# Mutations at the interface of an antibody Fv and HxsD

The starting design is an antibody Fv modelled against a largely helical face of HxsD, a His-Xaa-Ser system protein from Alteromonadales. All structures, and all judgments of whether binding rises, falls or holds, are computed rather than measured.

Target sequence: MILSLSKKRYSELVLRKALYWLESGCQWDIEENESEWLITFSCSQDDFVRCKCEFNKLLNDYYLREKIDSQTDDLKLAIIRKALKDLSKE

Starting design: VH: QVQLVQSGAEVKKPGASVKVSCKASGYTFTRSYMHWVRQAPGQRLEWMGWINPDSGVTRYSQKFQDRVTITRDTSTTTAYMELSSLRSEDTAVYYCALVLRDGDLFAFHIWGQGTMVTVSS VL: DIVMTQSPDSLAVSLGERATINCKSSQSLLSSNNGFSFLAWYQQKPGQPPNLLIYWISKRYSGVPDRFSGSGSGTDFTLTISSLQAEDVAVYYCHQLSSNSSTFGGGTKVEIK

Co-folded model of the target and the binder:
């Protein structure tokens, strides 16, 4: 059973974080090409369905955390720049 | 603040068992893995296993799998490590340490204070 | 099981000088056979639990001074203390973590020369 994931959407770190918490009975192995992560699951069809569902939830969670952290960094920098500007008026 | 508080020091005879507790606070107990790590005097840190407090799923180090049992009580947010058939070489400090699902570190940033277990006649 | 090998076992460095600690894994920590591993470094002083210094190979944990840095990839990892301070006298451990296992290096004792 192979799951293909876009490298544009999912970084290696997001993938590694999601797989850490995955408690399914499925063994998994990862390959890559220029544009995709290729995850092979070695388990029964019923186990694969549960494993894929859990994994997609974990992926979406870590994808959103990474996306929010990137957007929040810009806001944090803006707040810091304003604070430094206010101090220089003293 | 996230805290792990362990039970007090124990003195045991060879062949006995010991059960060490780790009381967790300041985070969602079920959104973590709780790990147990020991350190004999002058020796390296040795990983013993983990428990997922949500599911009760455990994984044990191959070295300890025949003698260690890790459990938890979600109502008291407490994890337990029991080591049976104690030998003198089991004399060590036993730590609990955690990996938080919400914490994004994948490393042991919070440790219990340690529990000294001494096995002697 | 992934074996983590540290060198040297002990290191004496003059105050303000650079200390370098090496850690080698028996296999790549990027292995995909259910064994993706995270690499961290800990400092331990006598009578205390270990304190996290570095996670994800090179990220400093909150409150860790800038003189501590981590680097490496694959099987070879390094902790560097750019300017040793008296409070840095301790034992340092590298550590791999996966859902399958967790392994610490043998430790490196750092002393003032």
């Amino acid at each position: 059973m192979i799951l293909s994931l876009s490298k544009k959407r999912y970084s290696e770190l997001v993938l590694r974080k999601a797989l850490y918490w995955l408690e399914s009975g499925c063994q998994w192995d990862i390959e890559e090409n220029e544009s995709e992560w290729l995850i092979t699951f070695s388990c029964s069809q019923d186990d694969f369905v549960r494993c894929k569902c859990e994994f997609n939830k974990l992926l979406n969670d870590y994808y959103l955390r990474e996306k929010i952290d990137s957007q929040t960094d810009d806001l944090k920098l803006a707040i810091i720049r304003k604070a430094l500007k206010d101090l220089s008026k003293e | 603040q996230v805290q792990l508080v362990q039970s007090g020091a124990e003195v045991k005879k060879p062949g006995a068992s010991v059960k060490v507790s780790c009381k967790a606070s300041g985070y969602t107990f079920t959104r973590s893995y709780m790990h147990w790590v020991r350190q004999a005097p002058g020796q390296r840190l040795e990983w013993m296993g983990w428990i997922n407090p949500d599911s009760g799923v455990t994984r044990y180090s191959q070295k300890f799998q025949d003698r260690v049992t890790i459990t938890r009580d979600t109502s008291t947010t407490t994890a337990y490590m029991e080591l049976s058939s104690l030998r003198s070489e089991d004399t060590a400090v036993y730590y609990c340490a955690l990996v938080l699902r919400d914490g994004d570190l994948f490393a042991f940033h919070i440790w219990g204070q340690g529990t000294m277990v001494t096995v002697s006649s | 099981d992934i074996v983590m090998t540290q060198s040297p076992d002990s290191l004496a460095v003059s105050l303000g000088e650079r200390a370098t600690i090496n850690c080698k894994s028996s296999q790549s920590l990027l292995s995909s056979n259910n064994g993706f591993s995270f690499l961290a470094w800990y400092q331990q002083k006598p009578g205390q639990p270990p304190n996290l210094l570095i996670y994800w190979i090179s990220k400093r944990y909150s409150g860790v001074p800038d003189r501590f840095s981590g680097s490496g990839s694959g099987t070879d990892f390094t902790l560097t203390i750019s300017s040793l301070q008296a409070e840095d006298v301790a034992v340092y451990y590298c550590h791999q973590l996966s859902s399958n296992s967790s392994t610490f290096g043998g430790g490196t004792k750092v002393e003032i020369k």

HC and LC mark the binder's heavy and light chains, each numbered sequentially; residues without a chain label belong to the target. HC Y33, HC V99 and HC F106 gather around the target's Y20 and W21. The second HC loop hydrogen-bonds to E23, while the first LC loop lies along R16 and the strand from W28 to I30. Each mutant is built on and compared with the baseline, the best design so far.

(1) The mutations are S to A at HC position 55, which hydrogen-bonds to E23, and D to A at HC position 104, which salt-bridges K17. Where both are made, predicted affinity falls sharply. No reliable pose emerges; alanine can form neither side-chain bond, so either loss may matter.

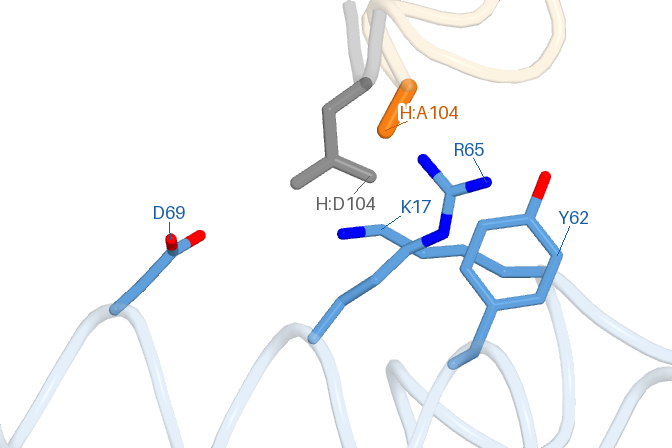
HC D104A near K17, R65 and D69, with the old side chain gray, the new orange and target residues blue. Here and below, any dashes link polar atoms that lie close in one sampled model; the description keeps to bonds found in a majority of the models.

(2) This mutant changes S to V at LC position 32, which hydrogen-bonds to D29 and I30, and S to Y at LC position 99, which rests against Y20. The modelled interaction is essentially unaffected, and the baseline stays. Valine still touches I30 and tyrosine Y20, suggesting that the lost hydrogen bonds are dispensable.

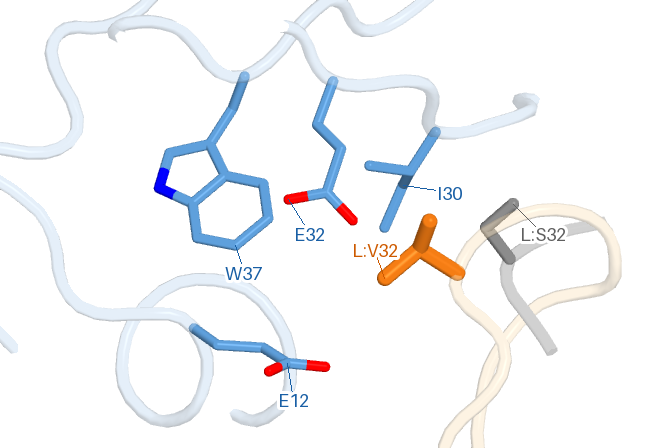
LC S32V near E12, I30 and E32, with the old binder overlaid on the new pose.

(3) Next come S to R at LC position 32, bonded to D29 and I30, and L to M at LC position 97, against Y20. The predicted binding verdict is unfavorable. Methionine keeps Y20, but arginine only grazes E32, the pose shifts and HC Y33 leaves Y20 and E23, which may explain the decline.

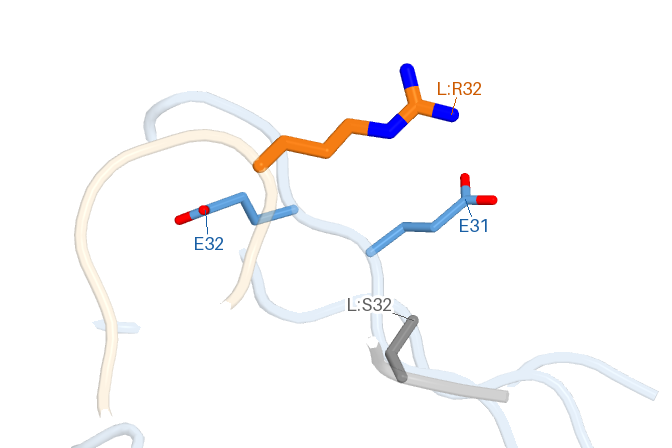
LC S32R near E31 and E32, with the old binder overlaid on the new pose.

(4) Y to R at HC position 33, which contacts Y20, W21 and E23, accompanies N to S at LC position 33, which skims W28 and D29. The computed call is favorable, and this becomes the baseline. Arginine lies against Y20 and W21, and both it and LC S99 gain hydrogen bonds to the Y20 backbone. These plausibly help, since LC S33 remains peripheral, though neither mutation is isolated.

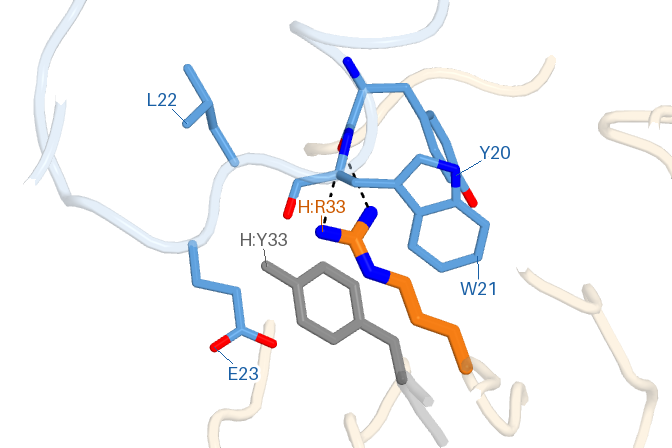
HC Y33R beside Y20, W21 and E23.

(5) R to V at HC position 33, which holds Y20 and W21, is paired with D to S at HC position 102, which scarcely reaches R65. With these mutations, expected affinity drops steeply. HC S102 bonds to R65 through its backbone, but valine retains only W21, probably being too short to reach Y20.

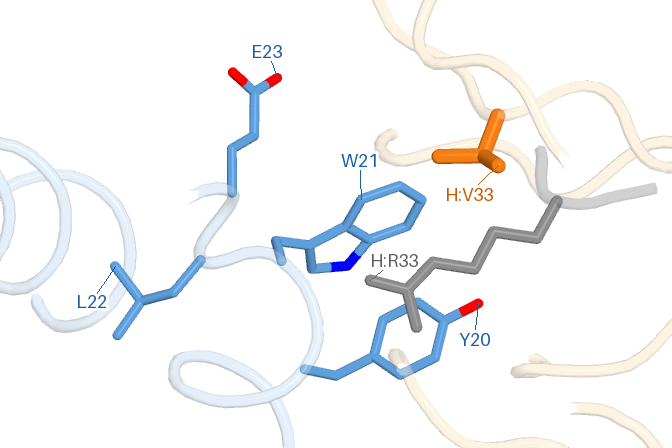
HC R33V beside Y20, W21 and E23.

(6) The mutations are V to R at HC position 57, against E23, and L to Y at LC position 97, against Y20. The predicted interaction suffers greatly. Arginine bonds to the E23 backbone and salt-bridges E54 but approaches R50, while tyrosine hardly meets Y20. Charge repulsion, looser Y20 packing and the lost bond from HC S55 to E23 could all contribute.

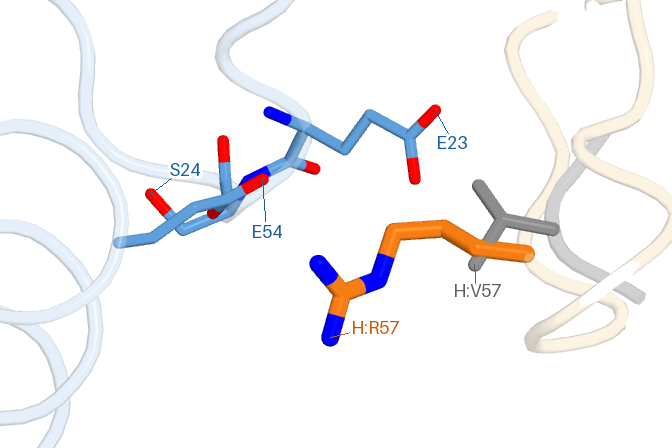
HC V57R near E23, S24 and E54.

(7) L to I at HC position 100, which brushes W21, joins S to I at LC position 99, bonded to the Y20 backbone. For this pair, the modelled verdict is unfavorable. HC I100 remains marginal, and LC I99 only skims L19, Y20 and L22, suggesting a poor fit for its branched side chain.

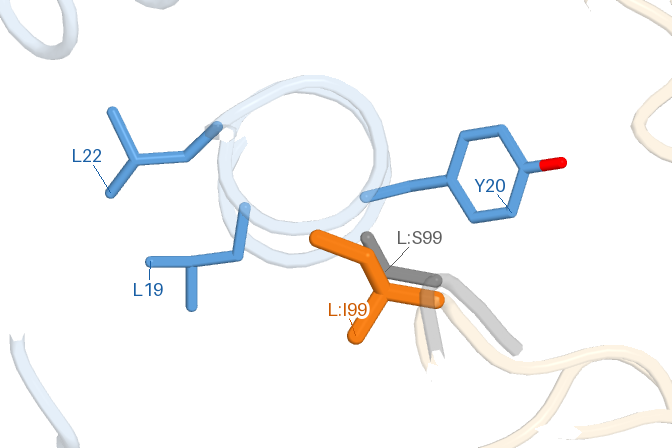
LC S99I near L19, Y20 and L22.

(8) This mutant carries S to T at LC position 33, loosely beside W28 and D29, and S to G at LC position 99, bonded to Y20. The computed call is neutral, and neither is kept. Threonine gains a backbone hydrogen bond to D29 while glycine largely releases Y20; the effects may cancel or both be small.

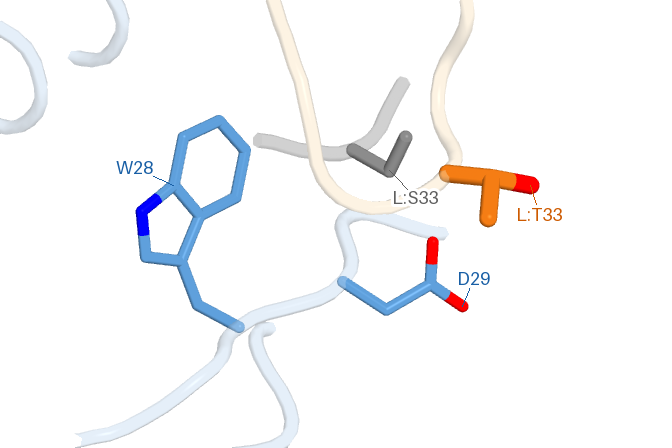
LC S33T beside W28 and D29.

(9) D to W at HC position 104, the partner of K17, comes with S to H at LC position 32, bonded to D29 and I30. Where these are made, predicted affinity falls markedly. Histidine keeps I30 but loses D29, and tryptophan leans on D69 without bridging K17. As in mutant 1, losing the acid may be costly.

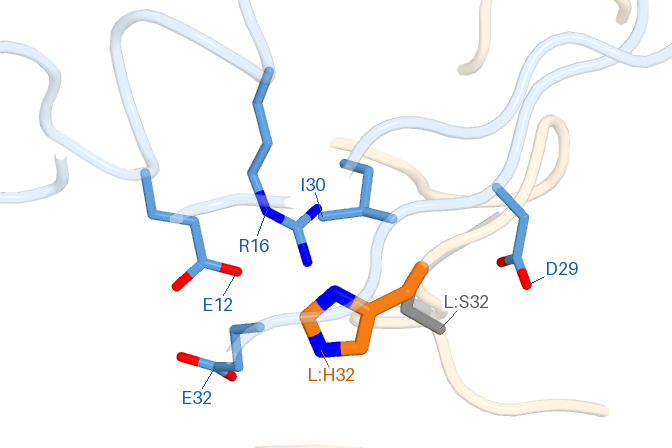
LC S32H near R16, D29 and I30.

(10) R to Y at HC position 101, which touches W21 and bonds through its backbone to the like-charged R65, accompanies S to R at LC position 32, bonded to D29 and I30. The modelled interaction benefits, and both enter the baseline. Tyrosine nestles among W21, L58, D61 and Y62, hydrogen-bonding to D61, while LC R32 salt-bridges E12 and E32. Fuller packing and relieved repulsion at R65 probably help, though the new bridges may share the credit.

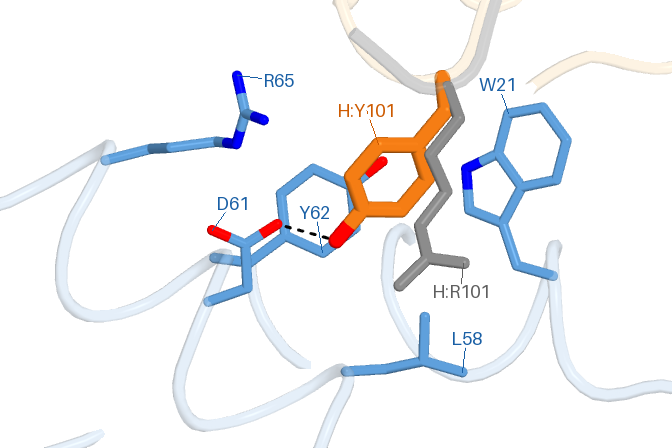
HC R101Y among W21, L58, D61, Y62 and R65.

(11) The mutations are F to D at HC position 106, set among K17, Y20, W21 and Y62, and R to S at LC position 32, which bridges E12 and E32. The predicted verdict is unfavorable. Aspartate takes over the K17 bridge from HC D104 but abandons the aromatic residues, and serine loses the acidic partners. Either loss could be responsible.

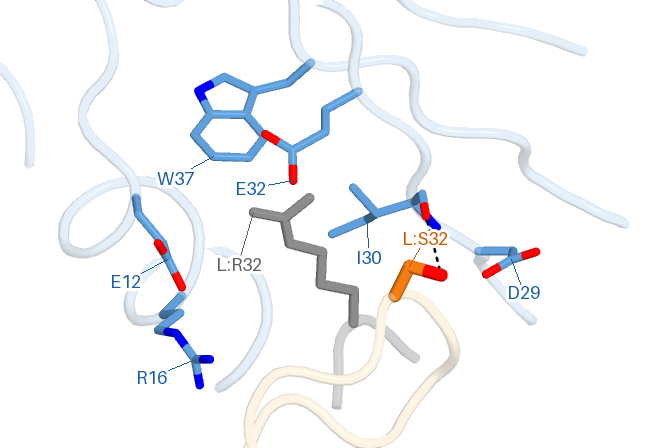
LC R32S near E12, I30 and E32.

(12) Y to E at HC position 101, which contacts W21, L58, D61 and Y62, is evaluated with S to Q at LC position 33, which grazes W28 and D29. The computed call is unfavorable. Glutamine settles against D29, but glutamate loses L58 and D61, consistent with a ring suiting this partly acidic site better than a charge.

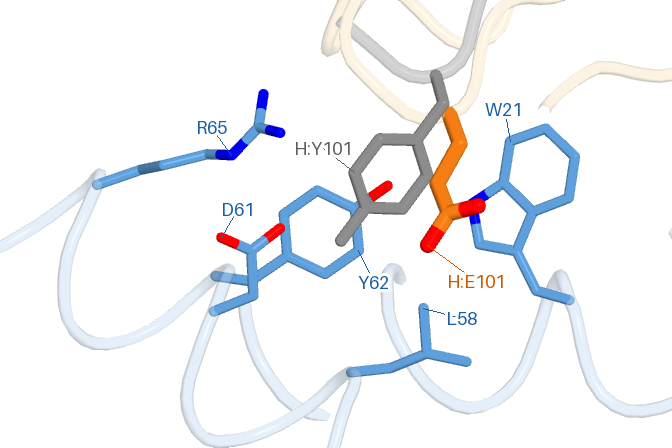
HC Y101E among W21, L58, D61 and Y62.

(13) F to L at LC position 36, against R16, L19 and W28, joins L to Y at LC position 97, against Y20. With both in place, expected affinity declines. LC L36 misses L19, LC Y97 finds no stable contact, and HC packing around Y20 loosens. Together with mutant 6, this hints that tyrosine fits LC position 97 poorly.

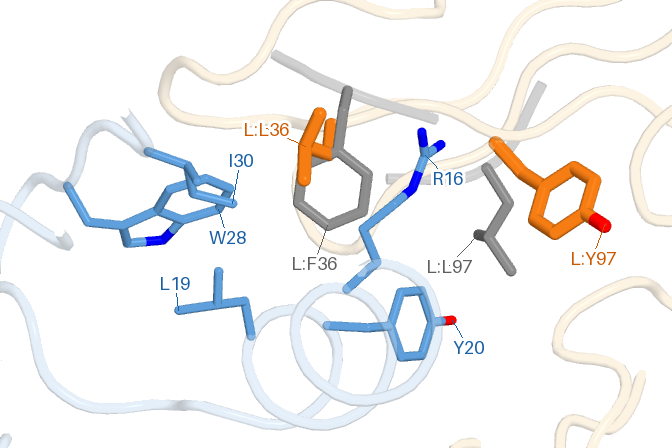
LC F36L and LC L97Y near R16, L19, Y20 and W28.

(14) F to Y at HC position 106, among K17, Y20, W21 and Y62, is paired with F to A at LC position 38, against R16, K17 and Y20. The predicted interaction benefits, giving a new baseline. Tyrosine keeps all but Y62 and hydrogen-bonds to W21, while alanine makes no lasting contact. The pose shifts, bringing HC D104 to K76 and I80, and HC R33 into a salt bridge with E23. The added hydroxyl, the freed space or both may permit this reseating.

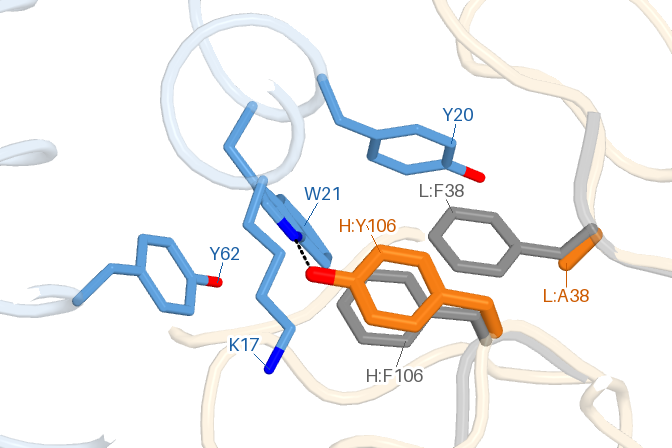
HC F106Y and LC F38A near K17, Y20 and W21, with the old binder overlaid on the new pose.

(15) Next are Y to W at HC position 106, bonded to W21, and I to D at LC position 57, against A83 and L87. The modelled verdict is strongly unfavorable. Without a dependable pose the cause is uncertain: tryptophan may be too bulky, or aspartate ill suited to a nonpolar patch.

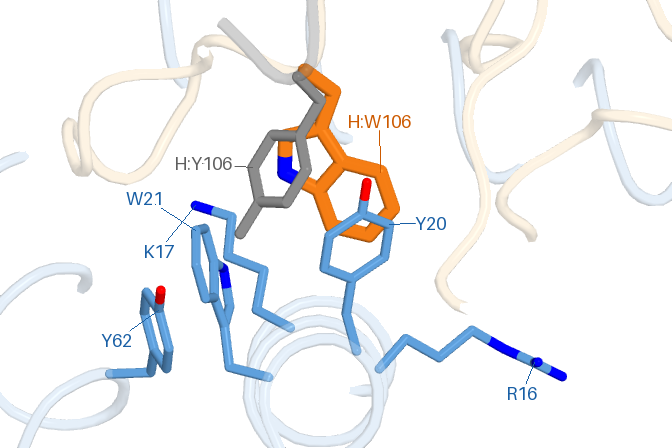
HC Y106W near K17, Y20 and W21, with the mutant overlaid on the earlier pose.

(16) R to D at HC position 31, near the like-charged R65, is evaluated with Y to L at HC position 106, against K17, Y20 and W21. The computed call is heavily unfavorable. Aspartate finds no steady partner, leucine keeps only Y20, and the pose shifts, parting HC D104 from K76 and I80. A ring at HC position 106 may be needed to seat the loop.

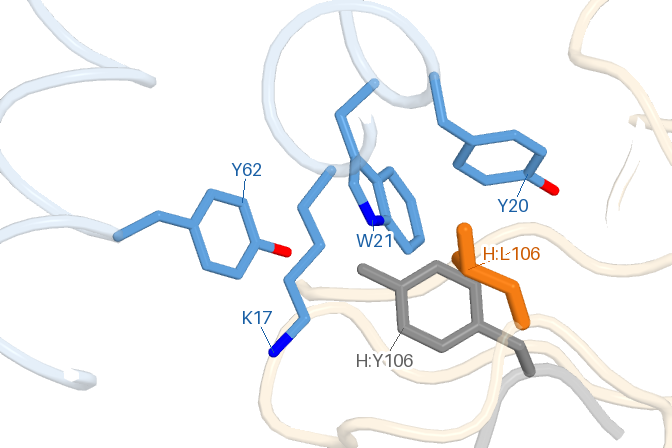
HC Y106L among K17, Y20, W21 and Y62.

(17) G to Q at LC position 35, which skims R16 and W28, accompanies S to L at LC position 99, bonded to Y20. Where both are made, predicted affinity plunges. Both new residues merely brush the target, while HC S55 releases E23 and HC D104 releases K76, so the added bulk may disturb distant contacts.

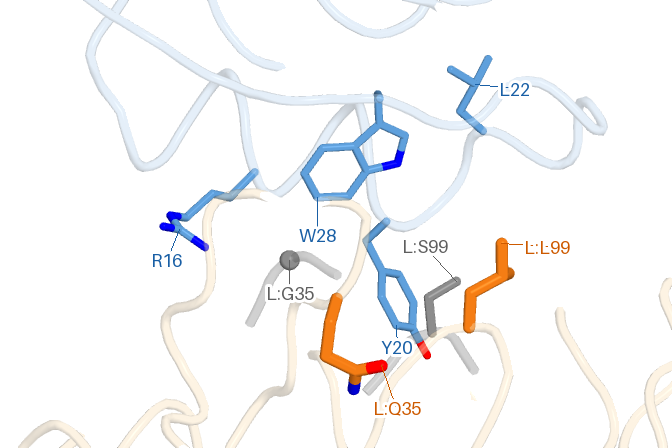
LC S99L and LC G35Q near R16, Y20, L22 and W28.

(18) The mutations are L to V at LC position 29, against L87, and N to D at LC position 34, which grazes W28. The modelled interaction suffers severely. Valine loses L87, LC S73 leaves K89, and aspartate stays marginal. Shorter reach may matter, but these contacts hardly explain so large a drop.

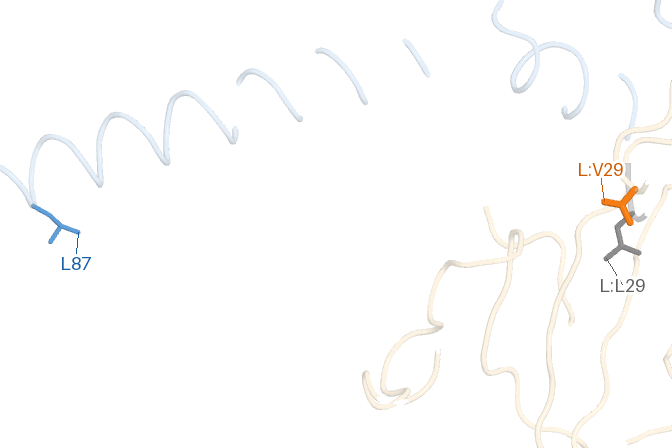
LC L29V beside L87.

The best design is mutant 14, predicted to bind far better than the start, with a confidently modelled interface. It carries HC Y33R, R101Y and F106Y, and LC S32R, N33S and F38A.

Final design: VH: QVQLVQSGAEVKKPGASVKVSCKASGYTFTRSRMHWVRQAPGQRLEWMGWINPDSGVTRYSQKFQDRVTITRDTSTTTAYMELSSLRSEDTAVYYCALVLYDGDLYAFHIWGQGTMVTVSS VL: DIVMTQSPDSLAVSLGERATINCKSSQSLLSRSNGFSALAWYQQKPGQPPNLLIYWISKRYSGVPDRFSGSGSGTDFTLTISSLQAEDVAVYYCHQLSSNSSTFGGGTKVEIK

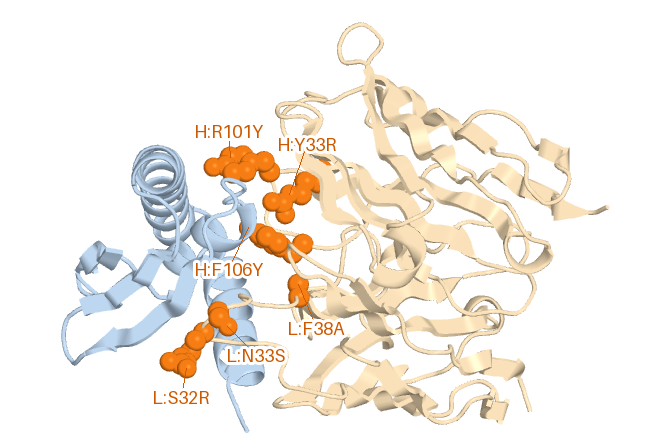
The final complex, with the target pale blue, the binder pale orange and side chains that differ from the start as orange spheres.

Because mutations come in pairs, preferences at single positions remain inferences. The predictions favor side chains that both pack and hydrogen-bond around Y20 and W21: tyrosine at HC positions 101 and 106, and arginine at HC position 33. Around this core they favor an acid at HC position 104 for K17 and K76, and small polar residues at HC positions 52 and 55 for E23. In the best model, LC R32 faces the acidic D29 and E31, LC position 38 is small, and the nonpolar LC L29 and LC I57 cover the helix around L87.

The predictions argue against acids at HC positions 101 and 106, leucine or tryptophan at HC position 106, valine at HC position 33, and removal of HC D104. They also disfavor tyrosine at LC position 97, leucine or isoleucine at LC position 99, and shortening or charging the binder residues that meet L87.